Fitting a nanobody to a DUF2007 domain

A site built from both helix and strand poses a mixed chemical problem. Its aromatic and aliphatic side chains favor burial, while its charged groups, amides and backbone need polar partners if they are to give up water. Here a nanobody meets such a site on a DUF2007 domain-containing protein from Bacteroidota. All structures and binding effects below are computed, and none has been measured.

Target sequence: MEGWVCVYTSIQLHKVEMIRGILDENGITAIVVNKQDSVYLIGEIELFVSYDDAFNANQIINSNEKSE

Starting nanobody: QVQLQESGGGLVQAGGSLRLSCTTSGFSSNPYVMSWFRQAPGEEREFVGAIGPRYGNTDYADSVEGRFTISRDNAKNTFYLQMNSLKTEDTAVYYCARANYRRIRIGNERFYDVWGQGTQVTVSS

Predicted starting complex, target first:
């Protein structure tokens, strides 16, 4: 995705959606891309933000991981 | 081909200041998250700070916050690390690095795809 960068991945959709919600509360639009295939659940669920938001998104995500 | 080159390292007395430069070449027109890391002898490389692609947002390791400042001059394809109030524990080889444009985890060296060769900073008491 041109102009967009992955800032978070997980094999668990609920974790990715939780992070997307936290970013949304902070005014950052994020897009969930589920790249797991259906056979062996290979792949990750990825969370993308615009390049302009990547730095702030990273700070929010890092703060959340430390609180957990 | 993409290259980073650090300069400005040297010997400085504790309490002094030094400014490092990182000159970039071969970058696309898109701005990138850029970071400084450092490595003391026998230690793992540690994060020093980062600067965002457009708005000058910065983040610093706790050990250097308030003393170090990162800035960028896109017209000169250069970004800087201004180091003030230097301490002997700041002695290290300093590296500039470009964050991966596909996956960005600031402060985690695994997500940096281009590295300079480093510049030595030595802080004497």
């Amino acid at each position: 995705m041109e102009g967009w960068v992955c800032v978070y991945t997980s094999i668990q959709l609920h974790k990715v959606e939780m992070i997307r919600g936290i970013l949304d509360e902070n005014g950052i639009t994020a897009i969930v891309v589920n790249k797991q295939d259906s056979v062996y659940l290979i792949g990750e669920i990825e969370l993308f933000v615009s390049y302009d938001d990547a730095f702030n998104a990273n700070q929010i995500i890092n703060s959340n991981e430390k609180s957990e | 081909q993409v290259q980073l080159q650090e300069s400005g390292g040297g010997l400085v007395q504790a309490g002094g200041s030094l400014r490092l430069s990182c000159t970039t070449s071969g970058f696309s027109s898109n701005p990138y998250v850029m970071s400084w890391f450092r490595q003391a002898p026998g230690e793992e490389r540690e994060f020093v700070g980062a600067i965002g692609p457009r708005y000058g947002n910065t983040d610093y390791a706790d050990s250097v916050e308030g003393r170090f400042t990162i800035s960028r001059d896109n017209a000169k394809n250069t970004f800087y690390l201004q180091m003030n109030s230097l301490k002997t524990e700041d002695t290290a080889v300093y590296y500039c690095a470009r964050a991966n444009y596909r996956r960005i985890r600031i402060g985690n060296e695994r997500f940096y795809d281009v590295w300079g060769q480093g510049t030595q900073v030595t802080v004497s008491s």

Numbering runs sequentially along each chain, without an antibody scheme, and residues belong to the nanobody unless marked as the target's. Each variant is made from and compared with the working design, the best one so far.

The first variant swaps valine 33 to isoleucine in CDR1 and tyrosine 101 to proline in CDR3. Val33 rests against target Phe55, while Tyr101 only grazes target Val5 and Tyr51. The pair is predicted to be very helpful, and this becomes the working design. Ile33 keeps the packing and adds a backbone hydrogen bond to target Tyr51. Pro101 stays peripheral, and Arg103 loses contact with target Cys6 and Glu46. A fuller hydrophobic fit or a stiffer CDR3 could be responsible, but the two cannot be separated.

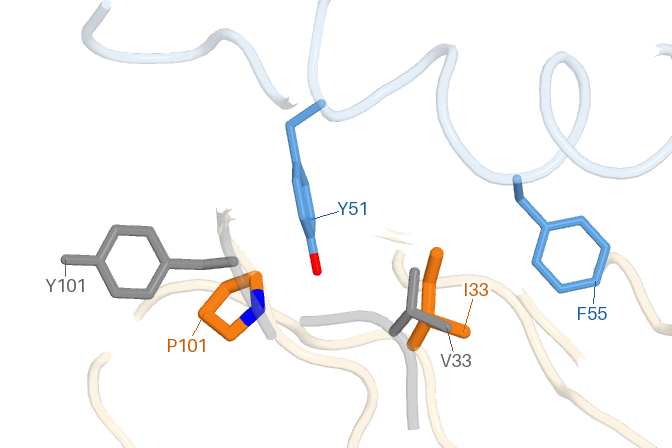
Valine 33 to isoleucine and tyrosine 101 to proline, with old side chains in gray, new ones in orange, and target Tyr51 and Phe55 in blue. Here and below, any dashes link polar atoms that lie close in one sampled model; some don't hold up in repeat predictions, and the text doesn't count them.

Next come isoleucine 51 to alanine and asparagine 57 to serine, both in CDR2. Ile51 brushes target Phe55, while Asn57 lies against that ring and hydrogen-bonds to target Asn56. The swaps are predicted to be harmless, with no gain, and are not kept. Ser57 retains the packing without the hydrogen bond, and Ile33 loses its bond to target Tyr51, suggesting that neither bond is essential.

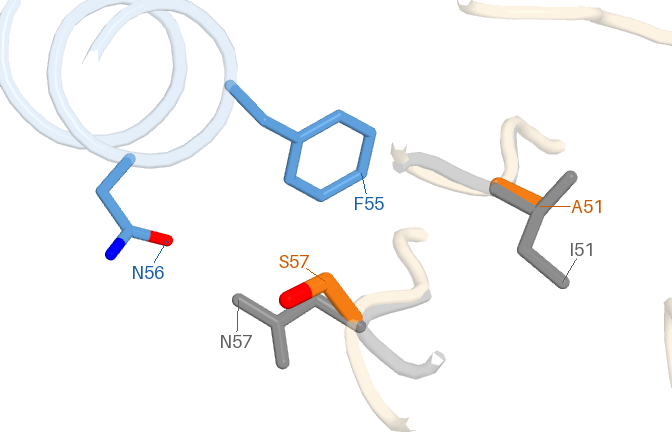
Asparagine 57 to serine and isoleucine 51 to alanine, with target Phe55 and Asn56.

In CDR3, arginine 105 to leucine replaces a side chain that forms a salt bridge with target Glu65. This is predicted to be harmful, so arginine stays. Leu105 only skims target Asn58 and Asn62, and packing shifts elsewhere. A hydrophobic side chain probably suits this polar patch less well than a long, charged one.

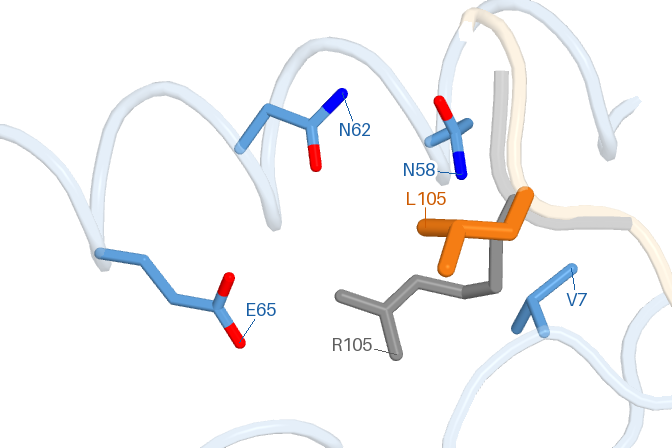
Arginine 105 to leucine, with target Val7, Asn58, Asn62 and Glu65.

Tyrosine 55 to asparagine in CDR2 comes with isoleucine 104 to valine in CDR3. Tyr55 has no lasting contact, whereas Ile104 packs against target Val5 and Tyr51 and makes backbone hydrogen bonds to target Cys6 and Asn58. The variant is predicted to be helpful, and both swaps are carried forward. Val104 preserves those bonds and now nestles against target Val5 and Ala54. The shorter side chain may fit better between strand and helix, although Asn55, still away from the target, could contribute indirectly.

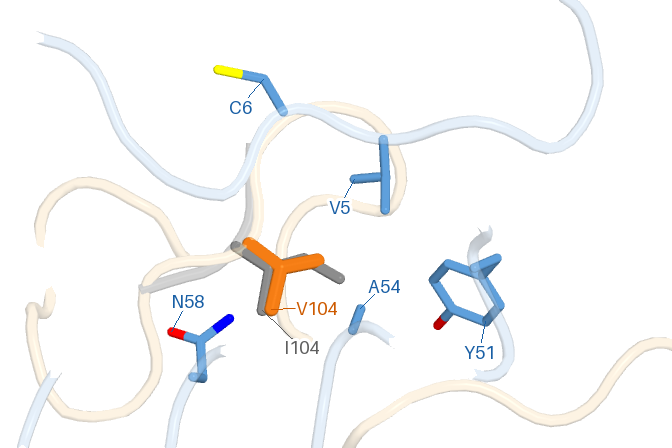
Isoleucine 104 to valine, with target Val5, Cys6, Tyr51, Ala54 and Asn58.

Another CDR2 variant combines isoleucine 51 to methionine with proline 53 to tyrosine. Ile51 scarcely reaches target Phe55, and Pro53 sits against target Tyr51. Predicted to be harmful, the pair is dropped. Met51 remains marginal, and Tyr53 finds no stable partner. Tyr32 gains packing on target Val5, Tyr51 and Ala54, but Val104 loses its own. The compact proline may help seat the loops, though either swap could be at fault.

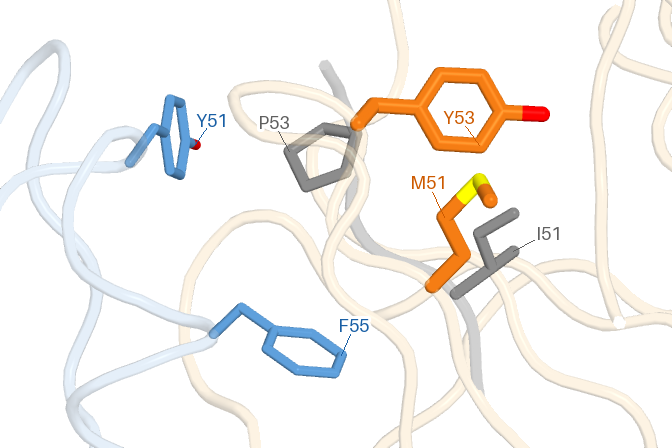
Isoleucine 51 to methionine and proline 53 to tyrosine, with target Tyr51 and Phe55.

Arginine 102 to valine and arginine 105 to asparagine both alter CDR3. Arg102 pairs backbone to backbone with target Cys6, and Arg105 by now only grazes target Val7, Tyr8, Thr9 and Asn58. The combination is predicted to be very harmful and is set aside. Val102 keeps the pairing and Asn105 brushes target Asn58, but Val104 and Ile106 lose backbone hydrogen bonds to target Asn58 and Asn62, respectively. The arginines may support the loop's shape or supply positive charge near an acidic target.

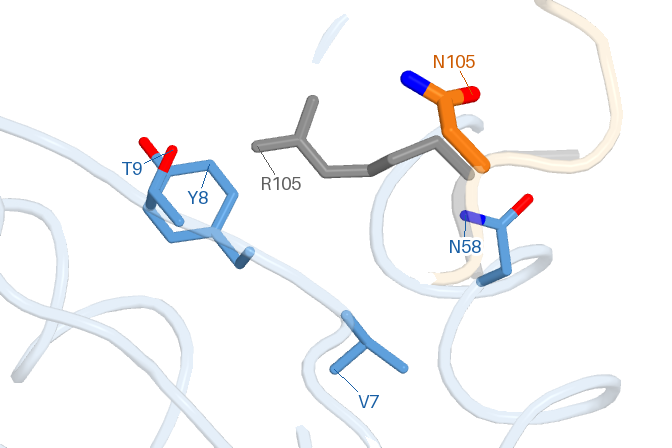
Arginine 105 to asparagine, with target Val7, Tyr8, Thr9 and Asn58.

The next swaps are aspartate 59 to lysine in CDR2 and valine 104 to leucine. Asp59 lies against target Phe55 and Gln59, and Val104 against target Val5 and Ala54. Together they are predicted to be very harmful, and neither is kept. No reliable bound arrangement emerges, so contacts cannot explain the result. Charge reversal and leucine's different branching are both plausible causes.

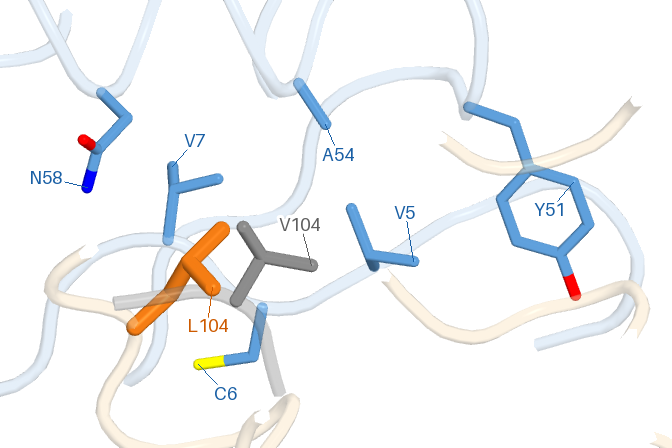
Valine 104 to leucine, with target Val5, Cys6, Val7, Tyr51, Ala54 and Asn58.

Tyrosine 32 to leucine in CDR1 is paired with asparagine 57 to tyrosine. Tyr32 lightly touches target Tyr51, while Asn57 engages target Phe55 and Asn56. The predicted effect is harmful, leaving the working design unchanged. Leu32 packs against target Tyr51, but Ile33 and Pro53 lose their hold on that residue, and Arg54 loses its salt bridge to target Asp52. Tyr57 hardly meets the asparagine's former partners. Either swap may unsettle the neighboring loops.

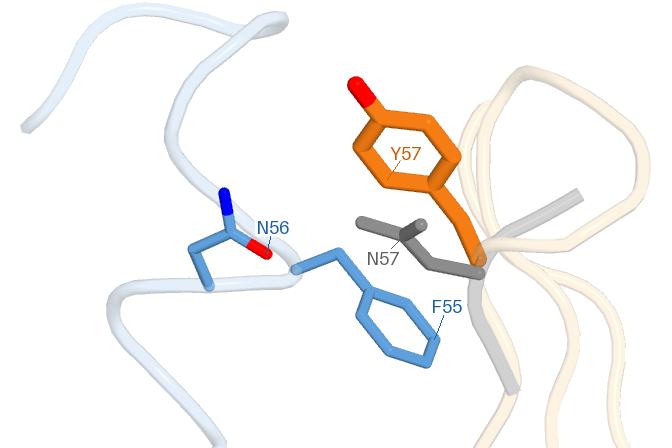
Asparagine 57 to tyrosine, with target Phe55 and Asn56.

Isoleucine 33 to tryptophan and valine 104 to leucine change residues that pack against target Phe55 and against target Val5 and Ala54, respectively. This variant is predicted to be very harmful and is discarded. The nanobody cannot be placed on the target with confidence. Tryptophan may be too bulky, though Leu104 is also suspect, having appeared in the earlier variant with the same problem.

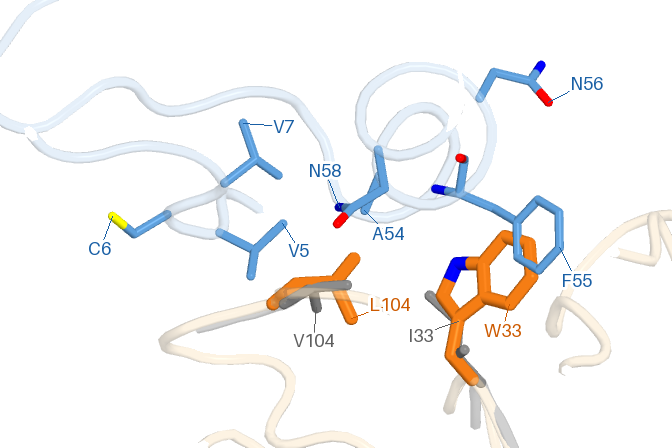
Valine 104 to leucine and isoleucine 33 to tryptophan, overlaid on the working design's pose, with target Val5, Ala54, Phe55 and their neighbors.

Glycine 107 to tyrosine adds a side chain at a CDR3 position with no persistent target contact. The swap is predicted to be helpful and joins the working design. Tyr107 lies against target Asn58 and Asn62. Pro31 gains a backbone hydrogen bond to target Tyr51, while Ile106 loses its bond to target Asn62. The broad ring probably extends the interface over amides that glycine cannot reach.

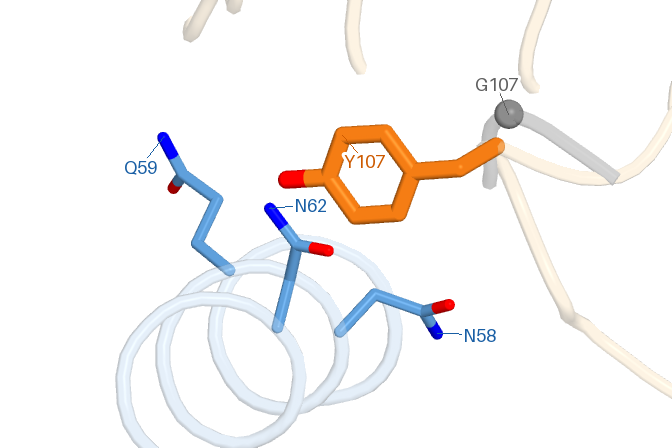
Glycine 107 to tyrosine, with target Asn58, Gln59 and Asn62.

Glycine 52 to serine enlarges a CDR2 residue that just reaches target Phe55. It is predicted to be harmless but no improvement, so glycine remains. Ser52 packs against the ring, while Pro53 and Arg103 lose packing on target Tyr51 and Cys6, respectively. The gain and losses may cancel.

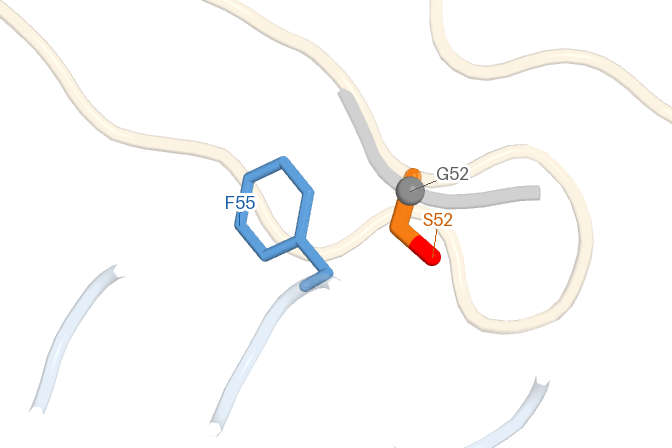
Glycine 52 to serine, with target Phe55.

Asparagine 57 to isoleucine comes with arginine 102 to histidine. Asn57 contacts target Phe55 and Asn56, and Arg102 bonds to the backbone of target Cys6. The prediction is a harmless, roughly neutral change, which is not adopted. Ile57 keeps the packing without the hydrogen bond, and His102 keeps the backbone pairing. Position 102 plausibly tolerates this because its contact uses main-chain atoms.

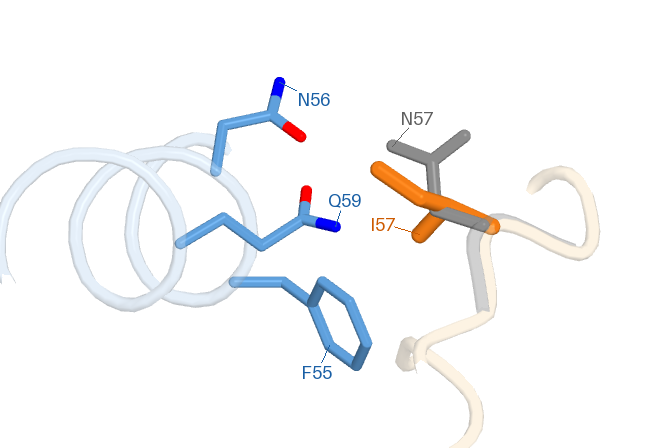
Asparagine 57 to isoleucine, with target Phe55, Asn56 and Gln59.

Isoleucine 33 to leucine and alanine 50 to aspartate, the latter in CDR2, both replace residues resting on target Phe55. They are predicted to be very harmful and are left behind. There is no trustworthy complex to inspect. Burying a carboxylate against an aromatic ring is likely costly, but leucine's shape could matter too.

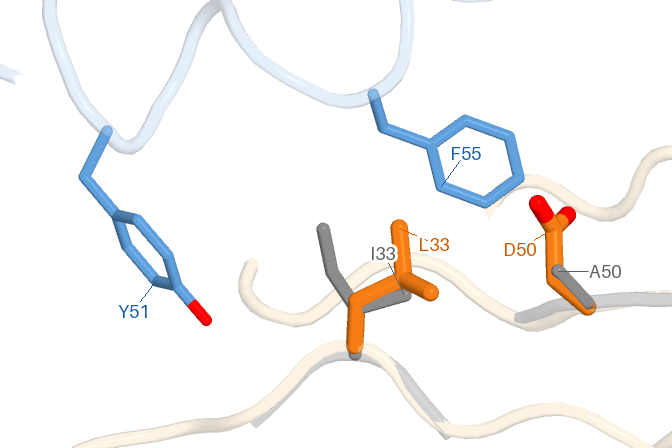
Isoleucine 33 to leucine and alanine 50 to aspartate, overlaid on the working design's pose, with target Tyr51 and Phe55.

Aspartate 59 to arginine reverses a charge beside target Phe55 and Gln59. This lone swap is predicted to be very harmful, and aspartate stays. Arg59 keeps the packing and even hydrogen-bonds to target Asn56 and Gln59. However, Asn57 loses its bond to target Asn56, and framework Asp62 loses its salt bridge to target Lys66. A long, positive side chain seems to fit poorly here, which also agrees with the lysine variant.

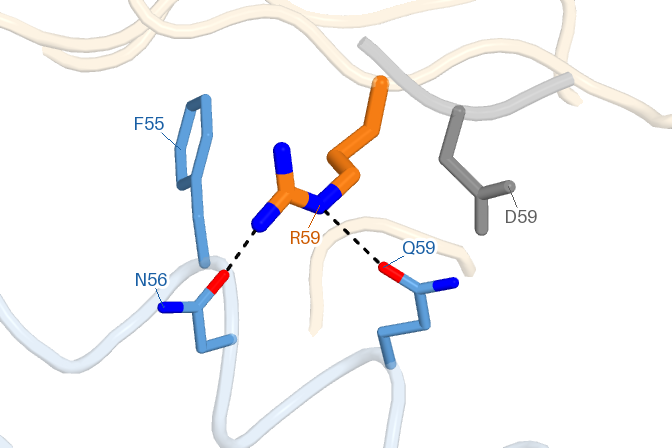
Aspartate 59 to arginine, with target Phe55, Asn56 and Gln59.

Tyrosine 107 to serine puts a small polar group in place of the ring covering target Asn58 and Asn62. Predicted to be very harmful, it is not kept. Ser107 scarcely touches target Asn62, Val104 loses its packing, and Pro31 loses its hydrogen bond. New polar links from Arg105 to target Asn62 and Glu65 do not compensate. The ring's breadth apparently offers something a hydroxyl alone cannot.

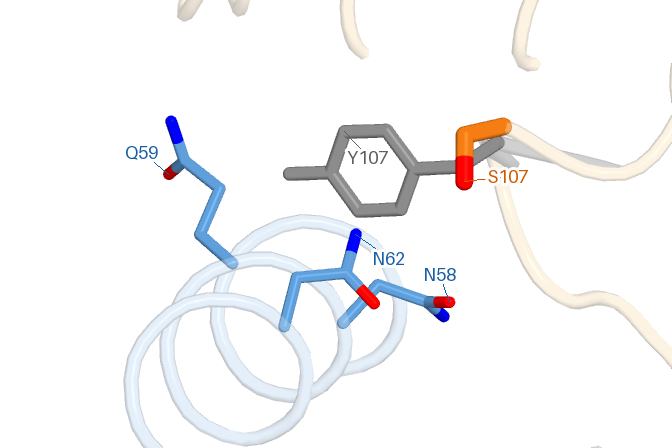
Tyrosine 107 to serine, with target Asn58, Gln59 and Asn62.

Tyrosine 32 to phenylalanine accompanies asparagine 57 to aspartate. Tyr32 brushes target Tyr51, and Asn57 meets target Phe55 and Asn56. The pair is predicted to be harmless without being useful, so the working design stands. Phe32 stays peripheral, and Asp57 retains only the packing. Pro53 loses its packing, while Arg54 trades its salt bridge with target Asp52 for a bond to that residue's backbone. Both swaps largely preserve shape, which may explain the tolerance.

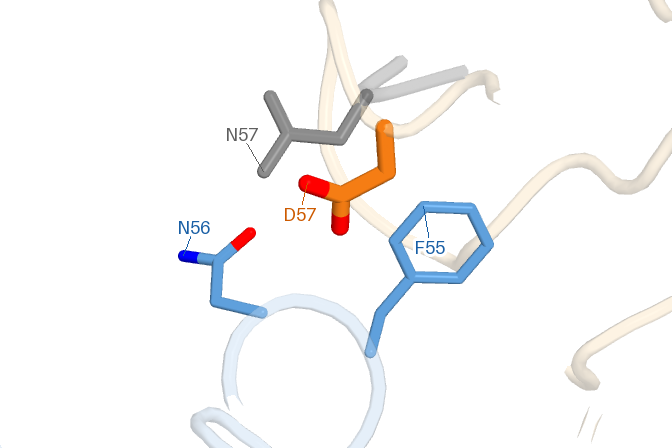
Asparagine 57 to aspartate, with target Phe55 and Asn56.

Alanine 50 to glutamate and proline 53 to arginine change residues lying against target Phe55 and Tyr51, respectively. The predicted effect is very harmful, and the variant is dropped. No dependable binding geometry is found. Long, charged side chains probably suit these close aromatic contacts poorly, though neither swap can be singled out.

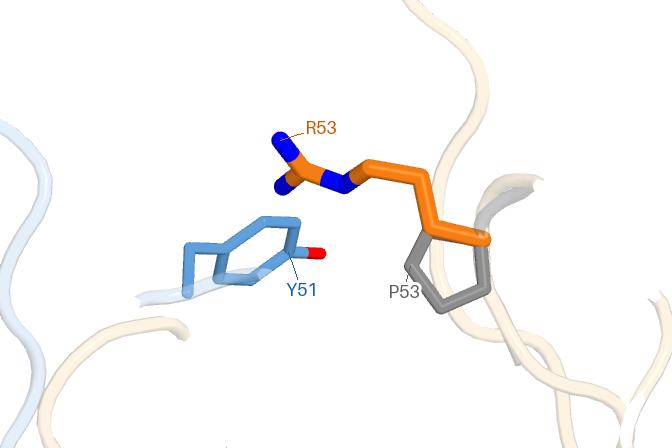
Proline 53 to arginine, overlaid on the working design's pose, with target Tyr51.

Proline 53 to tyrosine is now tried alone, again replacing a neighbor of target Tyr51. It is predicted to be harmful, so proline stays. Tyr53 makes no lasting contact. Tyr32 again gains packing, but Pro31 and Ile33 lose their backbone bonds to target Tyr51, and Asp59 leaves target Gln59. This swap thus suffices for a predicted loss, perhaps because proline helps position the surrounding loops.

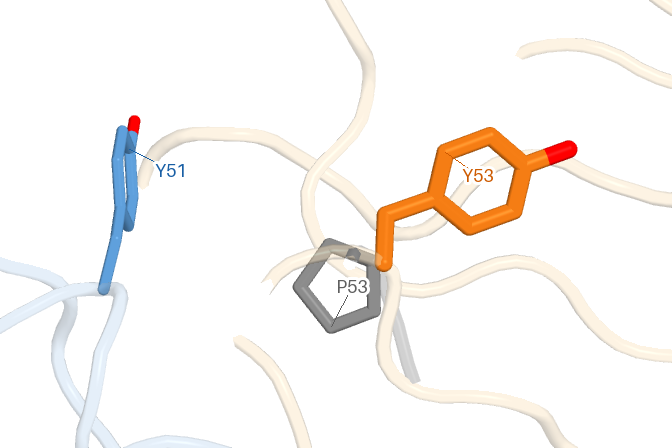
Proline 53 to tyrosine, with target Tyr51.

The best design overall carries valine 33 to isoleucine, tyrosine 55 to asparagine, tyrosine 101 to proline, isoleucine 104 to valine and glycine 107 to tyrosine. Together, these swaps are predicted to be very helpful relative to the start.

Final nanobody: QVQLQESGGGLVQAGGSLRLSCTTSGFSSNPYIMSWFRQAPGEEREFVGAIGPRNGNTDYADSVEGRFTISRDNAKNTFYLQMNSLKTEDTAVYYCARANPRRVRIYNERFYDVWGQGTQVTVSS

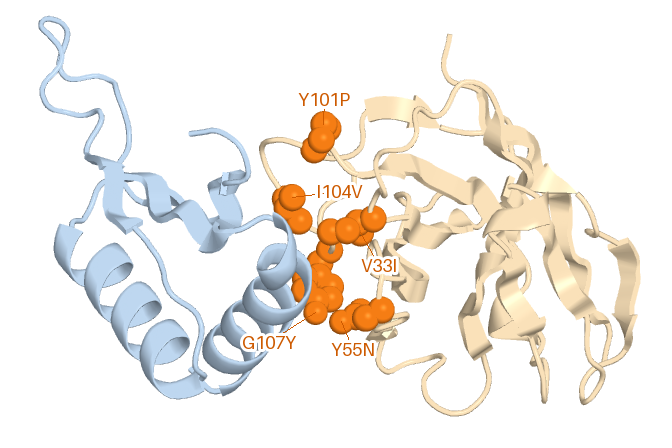
The whole final complex, with the target in pale blue, the nanobody in pale orange, and side chains that differ from the start as orange spheres.

The predictions favor a binder that surrounds target Phe55 and Tyr51 with modestly sized side chains: aliphatic Ile33, small Ala50, rigid Pro53 and short, acidic Asp59. In CDR3, they favor backbone pairing from positions 102 and 104 to target Cys6, a compact valine at 104, hydrophobic Ile106 against target Phe55 and Asn58, and an aromatic ring at 107 over target Asn58 and Asn62. Arginine is preferred at 105, and Arg54, Asp62 and Arg103 add modelled salt bridges to target Asp52, Lys66 and Glu46. Position 57 accepts several small or medium side chains.

The clearest things to avoid are tyrosine at 53, arginine at 59, leucine at 105 and serine at 107. Paired swaps also argue, less certainly, against acids at 50, tryptophan at 33, tyrosine at 57 and leucine at 104.